The binder covers a long, mostly helical surface of the Vibrio flagellar protein FliT, where hydrophobic side chains are interspersed with acidic and basic ones. It is a 73-residue minibinder whose second helix supplies most of the contacts, with the first helix contributing a smaller share.

Target sequence: MPLDKEIAGQLDALSDVDHEIELALAATELSVEDIARLVDIREQILQSLLEALQAHPELSCSQQWQDAVQRTQTVVATMQDKTAEFGQALQKYRHGKRSVQQYQKFL

Starting binder sequence: SPLEEFRRFKREKMKVIKEKEREALEIAEEAAEEGGGDEEEVMEAELETLSLLYEVLSLILTEMELAGAARAQ

Structure prediction before any mutation:
């Protein structure tokens, strides 16, 4: 049984969602709501694929599955970078205000 | 099984994310209504949601790796 057309289609859909997540993370105006919605859609596709993996264990050795794992790694790395970038921006904002407050506190 | 326990943990994290997303939206709406609300509070809520999404994606990656490793021949 070659990789079924349905499974291949779901792997393509997963790849498309991952691309959309990357675009949303790169957008000038970050929409946390859009990213959360895309992750939820991604989860629905992935759950079907994980069920298929249980029924067809050979899928785990396929190039298509290995590519999906690699794309997931890329999304995780991009998300980590974006989250860190946002955290640094918030810390800079807070440090300006906190420095003034700490000075006043010690007077 | 280890995979089933991981999926349960992941689903619970997704539920928390949806709750935090809703809270962040409420904070943003209140700030907009008051005309120049607390930008820091909005940023903090968004960062919290982003951090949870990162955690979930990391768990998802681990789940995929475990599923593949458990069935590798």
């Amino acid at each position: 049984m070659p990789l079924d057309k349905e499974i291949a289609g779901q792997l393509d859909a997963l790849s498309d969602v991952d691309h959309e997540i990357e675009l949303a993370l790169a957008a000038t105006e970050l929409s946390v709501e859009d990213i959360a919605r895309l992750v939820d859609i991604r989860e629905q596709i992935l759950q079907s694929l994980l069920e298929a993996l249980q029924a067809h264990p050979e899928l785990s050795c396929s190039q298509q599955w290995q590519d999906a794992v690699q794309r997931t790694q890329t999304v995780v790395a991009t998300m980590q970078d974006k989250t860190a970038e946002f955290g640094q921006a918030l810390q800079k904002y807070r440090h300006g205000k906190r420095s003034v407050q700490q000075y006043q506190k010690f007077l | 099984s280890p995979l089933e326990e991981f999926r349960r943990f992941k689903r619970e994290k997704m539920k928390v994310i949806k709750e935090k997303e809703r809270e962040a939206l409420e904070i943003a709406e209140e700030a907009a209504e008051e005309g120049g609300g607390d930008e820091e509070e909005v940023m903090e809520a968004e960062l919290e949601t982003l951090s949870l999404l990162y955690e979930v994606l990391s768990l998802i990656l681990t789940e995929m790796e475990l599923a593949g490793a458990a069935r590798a021949q």

Each candidate is made from, and compared with, the best design so far, called the template. All structures and effects on binding are computed estimates that only experiments could confirm.

## Candidate 1: K10N

K10N, in the binder's first helix, replaces a lysine that forms a salt bridge with target E43. The change is predicted to be harmless, and the template stays. N10 has no stable partner, while binder R11 gains a hydrogen bond to target Q47, which may offset the loss.

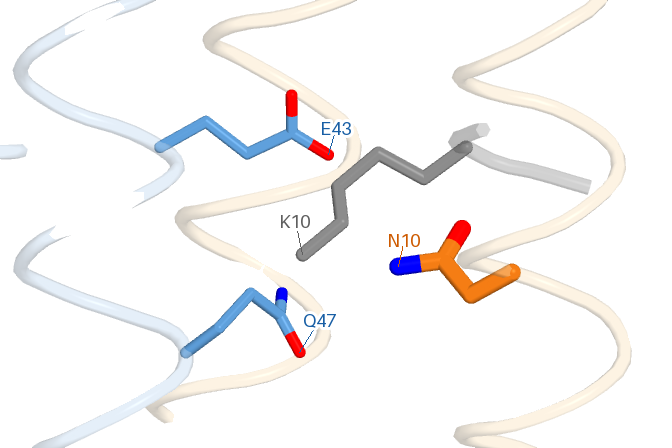
K10N beside target E43 and Q47, with the old side chain gray, the new one orange and target residues blue. Dashes in these pictures mark polar contacts in a single prediction; the discussion ignores those that don't recur across predictions.

## Candidate 2: E44D and Q73N

E44D shortens a second-helix glutamate that touches target L90 and pairs with R94, while Q73N alters the binder's last residue, which has no lasting contact. The score is essentially unmoved, and neither change is kept. D44 loses target L90 but retains the salt bridge, suggesting that a shorter acid suffices.

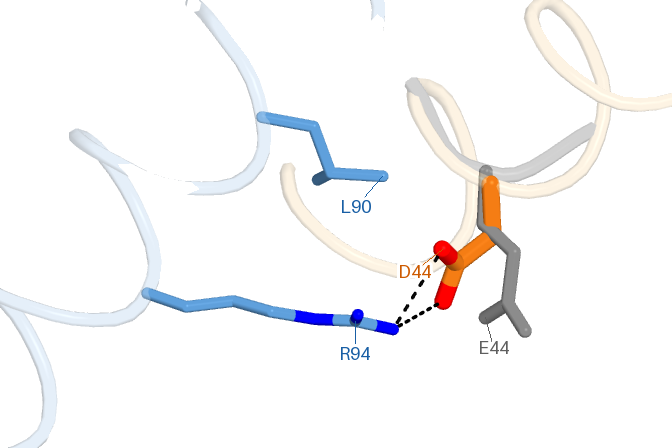
E44D with target L90 and R94.

## Candidate 3: E29R and E63L

E29R reverses a first-helix charge with no steady partner. E63L replaces a second-helix glutamate lying against target L50 and near the like-charged E43. Together they are predicted to be helpful, and this candidate becomes the template. L63 keeps the contact with target L50, R29 grazes target E33, and binder K10 moves from target E43 to L50 and Q54. Relief of charge repulsion is a plausible reason, although neither change is tested alone.

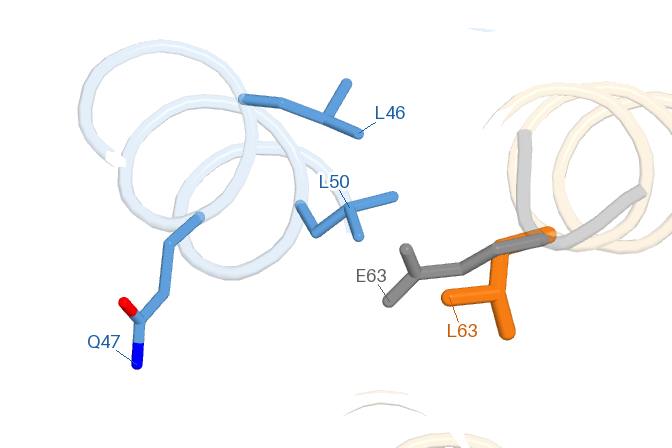
E63L with target L46, Q47 and L50.

## Candidate 4: T49Y and M64E

In the second helix, T49Y enlarges a residue touching target V32, and M64E puts a charge where methionine nestles among target L46, W65, A68, V69 and T72. The result is far inferior by the score and is set aside. Y49 hydrogen-bonds to the target backbone, and E64 forms polar bonds with target R42 and T72 but loses A68 and V69. The new bonds may not repay the cost of stripping water from a carboxylate in a largely nonpolar pocket, though the tyrosine could also contribute.

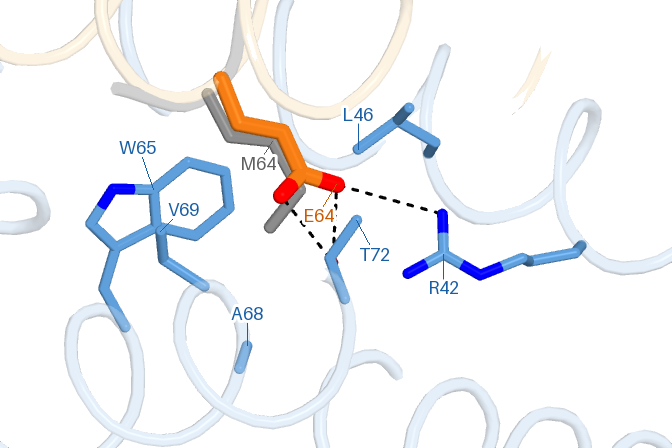
M64E among target R42, L46, W65, A68, V69 and T72.

## Candidate 5: A28D and E46R

A28D places an acid where a first-helix alanine meets target V32 and E33, and E46R reverses a second-helix charge resting on target V32 and F86. The pair is predicted to be harmful, so the template stands. Of those target contacts, D28 retains only V32 and R46 only F86. An acid may be unwelcome near target E33, but its effect cannot be separated from the arginine's.

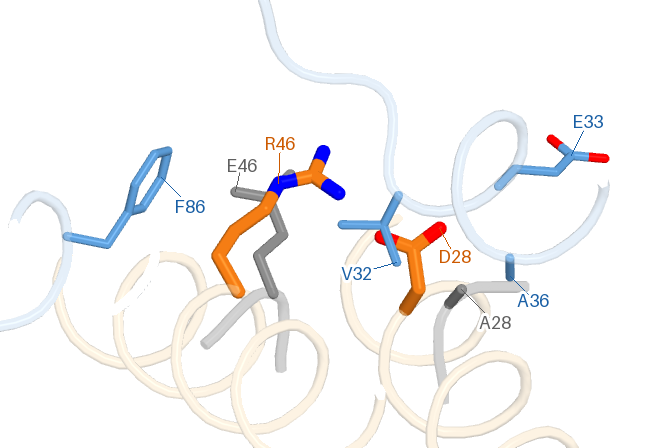
E46R and A28D with target V32, E33, A36 and F86.

## Candidate 6: L50F and L57F

L50F and L57F enlarge two central second-helix leucines, the former contacting target L30, V32, T83 and F86, the latter target V39, V75 and M79. By the score this candidate is markedly inferior, and it is dropped. F50 reaches target L25 but loses V32, while F57 adds target I21 and R42. One or both rigid rings may be too bulky for the helix to seat well, despite the new neighbours.

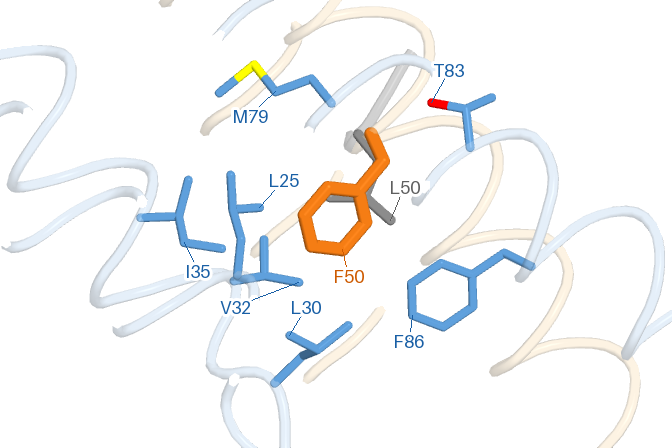
L50F with target residues including L25, L30, V32, T83 and F86.

## Candidate 7: K10R and A28E

In the first helix, K10R replaces a lysine that touches target L50 and hydrogen-bonds to Q54, while A28E replaces the alanine against target V32 and E33. The combination is predicted to be very harmful and is not retained. R10 keeps target L50 but loses the hydrogen bond, and E28 only brushes target E33. An acid at binder position 28 again accompanies a decline, consistent with repulsion, though the contacts hardly explain its size.

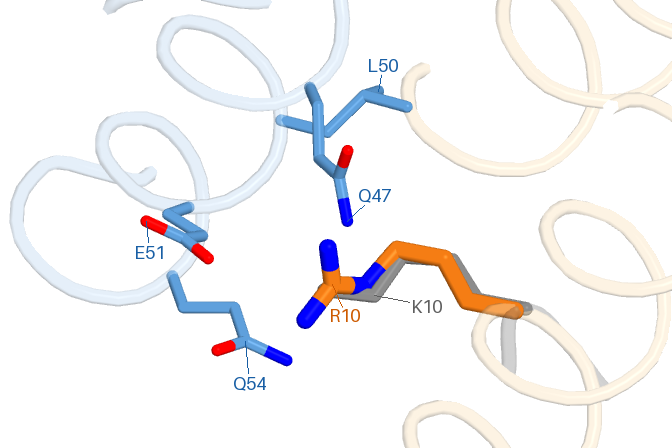
K10R with target Q47, L50, E51 and Q54.

## Candidate 8: E21T and E39L

E21T shortens a first-helix glutamate that lies against target D40 and E43 and hydrogen-bonds to the D40 backbone. E39L alters a second-helix residue touching target Y93. The candidate is inferior by the score, leaving the template in place. L39 still meets target Y93, while T21 now sits by target V32 and E33, and binder K10 loses its contacts. The first helix appears to settle differently, which may outweigh any relief of repulsion.

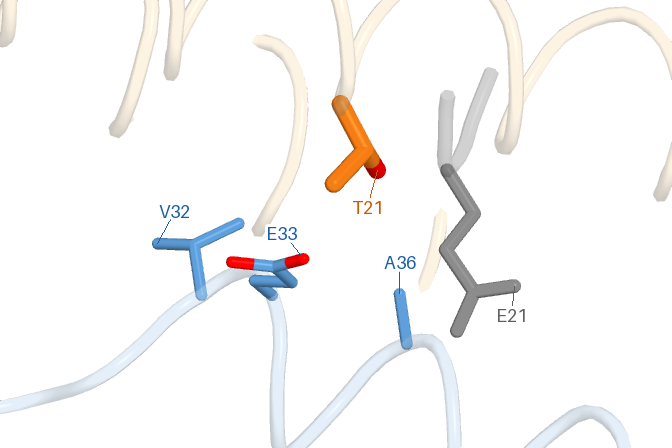
E21T with target V32, E33 and A36, the old binder overlaid on the new pose.

## Candidate 9: E44M

E44M removes the charge from the second-helix glutamate that contacts target L90 and pairs with R94. This is predicted to be harmless, but is not carried forward. M44 keeps target L90 and gives up the salt bridge. Together with the aspartate variant, this suggests that either contact can be spared while the other remains.

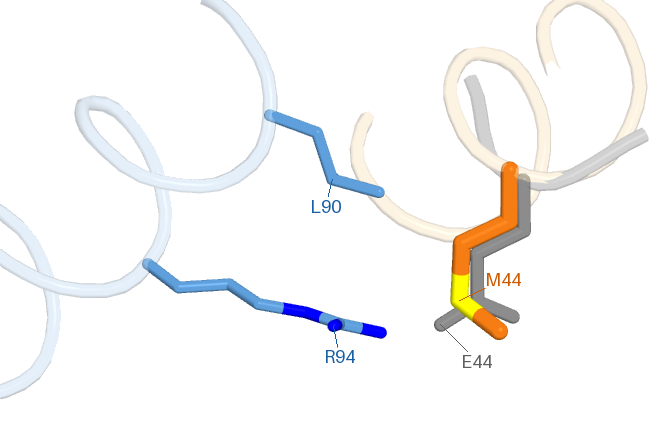
E44M with target L90 and R94.

## Candidate 10: I60D

I60D puts an acid in place of a second-helix isoleucine lying against target E43 and L46. The candidate is superior by the score and becomes the template. D60 forms a salt bridge with target R42 and still touches L46, while binder K10 and K18 regain bridges to target E43 and D40, respectively. These pairings probably outweigh the cost of bringing another acid near target E43.

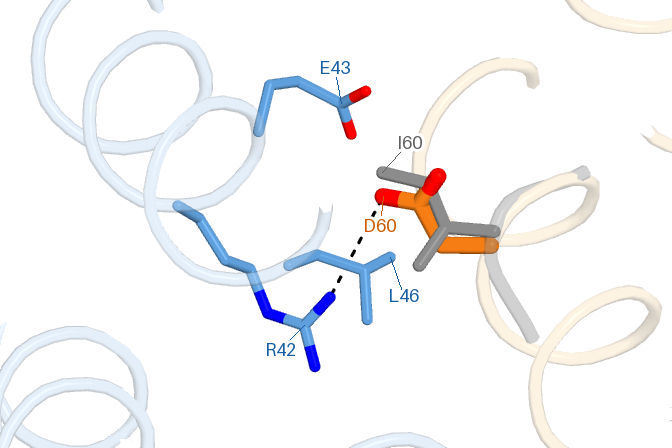
I60D with target R42, E43 and L46.

## Candidate 11: L61R

L61R replaces a second-helix leucine covering target T72, Q73 and V76. Its predicted effect is neutral, and the leucine stays. R61 loses target T72 but touches the other two and hydrogen-bonds to target Q73. Arginine's long aliphatic stem may partly stand in for leucine.

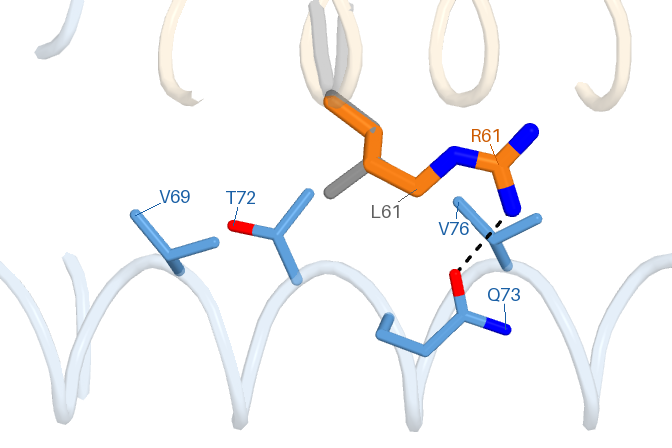
L61R with target V69, T72, Q73 and V76.

## Candidate 12: A28I and R71A

A28I enlarges a first-helix alanine that has no steady contact in this template. R71A trims an arginine near the end of the second helix that touches target P57 and S60 and hydrogen-bonds to the P57 backbone. The changes are predicted to be helpful, and both enter the template. I28 makes glancing contact with target V32, and A71 retains only target P57. These sparse contacts do not explain the gain or show which change supplies it.

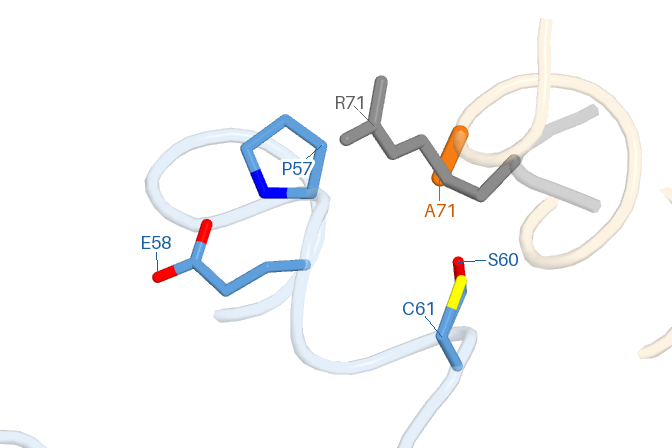
R71A with target P57, E58, S60 and C61.

## Candidate 13: L47F and M64I

In the second helix, L47F enlarges a leucine on target T83, F86 and G87, while M64I puts a branched residue in methionine's pocket around target W65. The candidate is level with the template by the score and is not adopted. F47 adds target L90, whereas I64 keeps target W65, A68 and V69 but loses L46 and T72. Both sites may accept other hydrophobic shapes, or a gain and a loss may cancel.

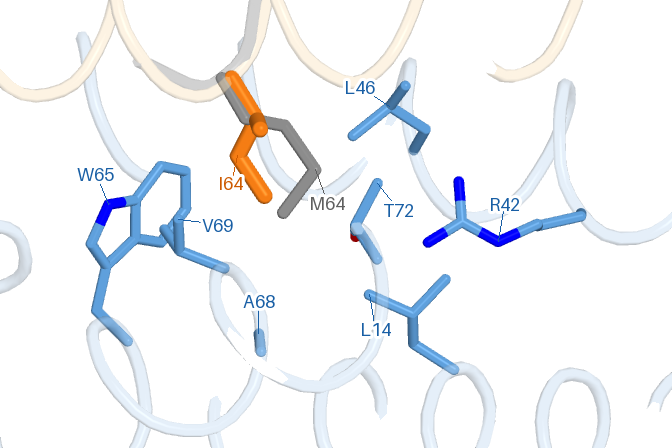
M64I with target residues including L46, W65, A68, V69 and T72.

## Candidate 14: E46F and L57M

E46F replaces the second-helix glutamate on target V32 and F86, and L57M the leucine now against target V39, R42 and M79. The pair is predicted to be harmless, and the template is unchanged. F46 adds target L30, while M57 trades target V39 for V75. Flexible methionine may adapt to this site more readily than phenylalanine.

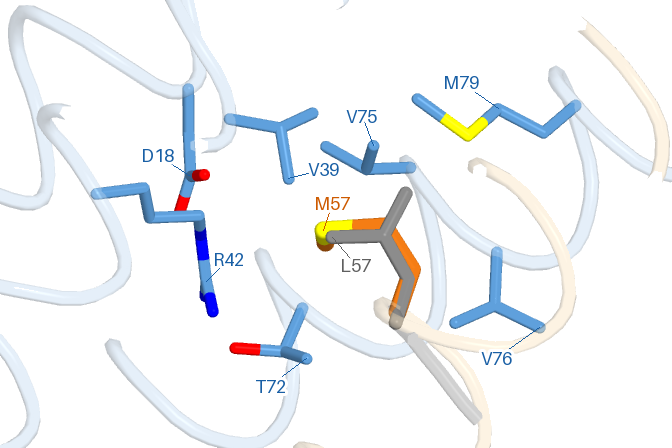
L57M with target residues including V39, R42, V75 and M79.

## Candidate 15: L50Y and D60K

L50Y places a ring where the second-helix leucine meets target L30, V32, T83 and F86, and D60K reverses the charge paired with target R42. Far inferior by the score, this candidate is discarded. The binder shifts on the target, bringing Y50 to target Y103 and K60 to target V76, and the salt bridges of binder K10 and K18 disappear. Crowding by the ring, repulsion from target R42, or both could disfavor the original placement.

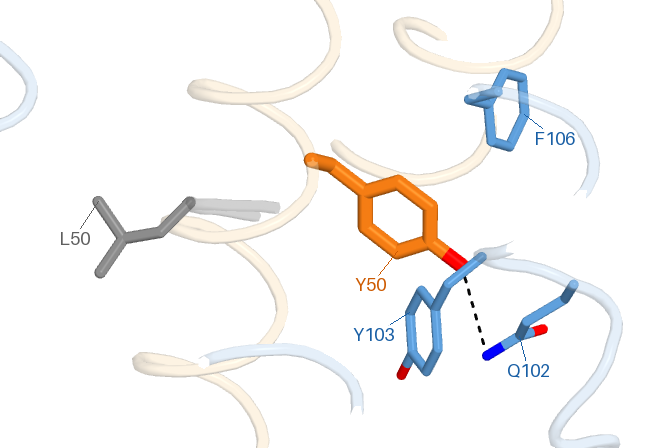
L50Y with target Q102, Y103 and F106, the old binder overlaid on the new pose.

## Candidate 16: L63F and A71Q

Toward the end of the second helix, L63F enlarges the leucine on target L50, and A71Q lengthens the alanine on target P57. The score shows no clear difference, and neither change is kept. F63 holds the same partner and Q71 adds target S60, suggesting that this end of the interface has room for larger neutral residues.

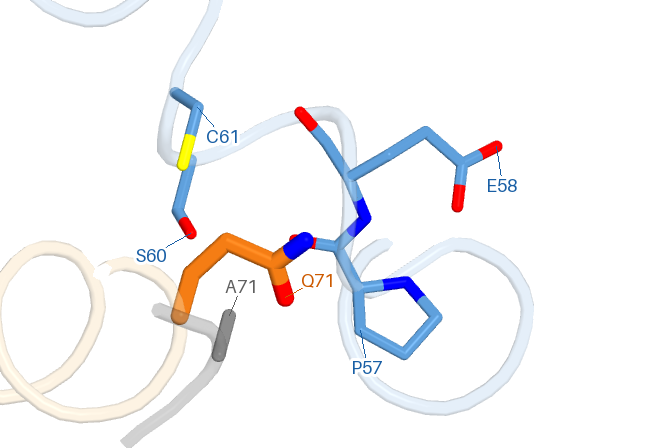
A71Q with target P57, E58, S60 and C61.

## What the target asks of a binder

The best design is candidate 12, which carries A28I, E29R, I60D, E63L and R71A. It is far superior to the start by the score, and its interface is predicted with confidence.

Final binder sequence: SPLEEFRRFKREKMKVIKEKEREALEIIREAAEEGGGDEEEVMEAELETLSLLYEVLSLDLTLMELAGAAAAQ

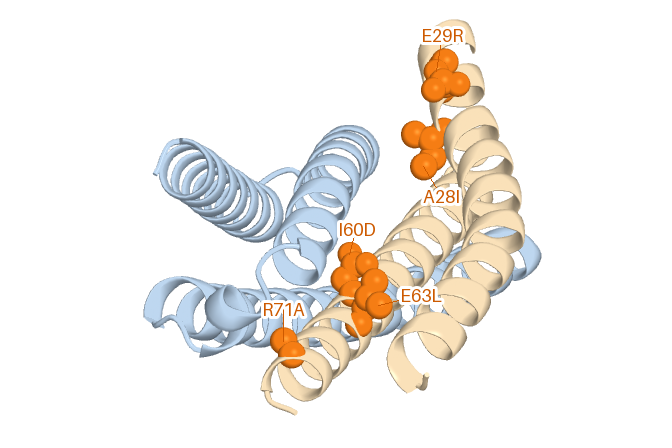
The final complex, with the target pale blue, the binder pale orange and side chains that differ from the start as orange spheres.

The modelled interface rests on a hydrophobic stripe of binder M43, L47, L50, L53, Y54, L57, L61 and M64. The predictions favor leucine at binder position 50, leucine or methionine at 57, and a nonpolar residue at 64. Around this stripe they favor complementary charge, most clearly aspartate at 60 facing target R42, the only gain traced to a single change. Binder K10, K18 and R29 pair with target E43, D40 and E33, and binder E40 with target R94 and K97. Hydrophobic residues at binder positions 28 and 63 and a neutral one at 71 accompany the better designs, while 44, 47 and 61 appear more permissive.

The predictions argue against aromatic rings at binder position 50, acids at 28 or 64, and lysine at 60. Each of these was tried alongside a second change, so the warnings are inferences, best supported at 28 and 50, where two similar side chains each accompany a decline.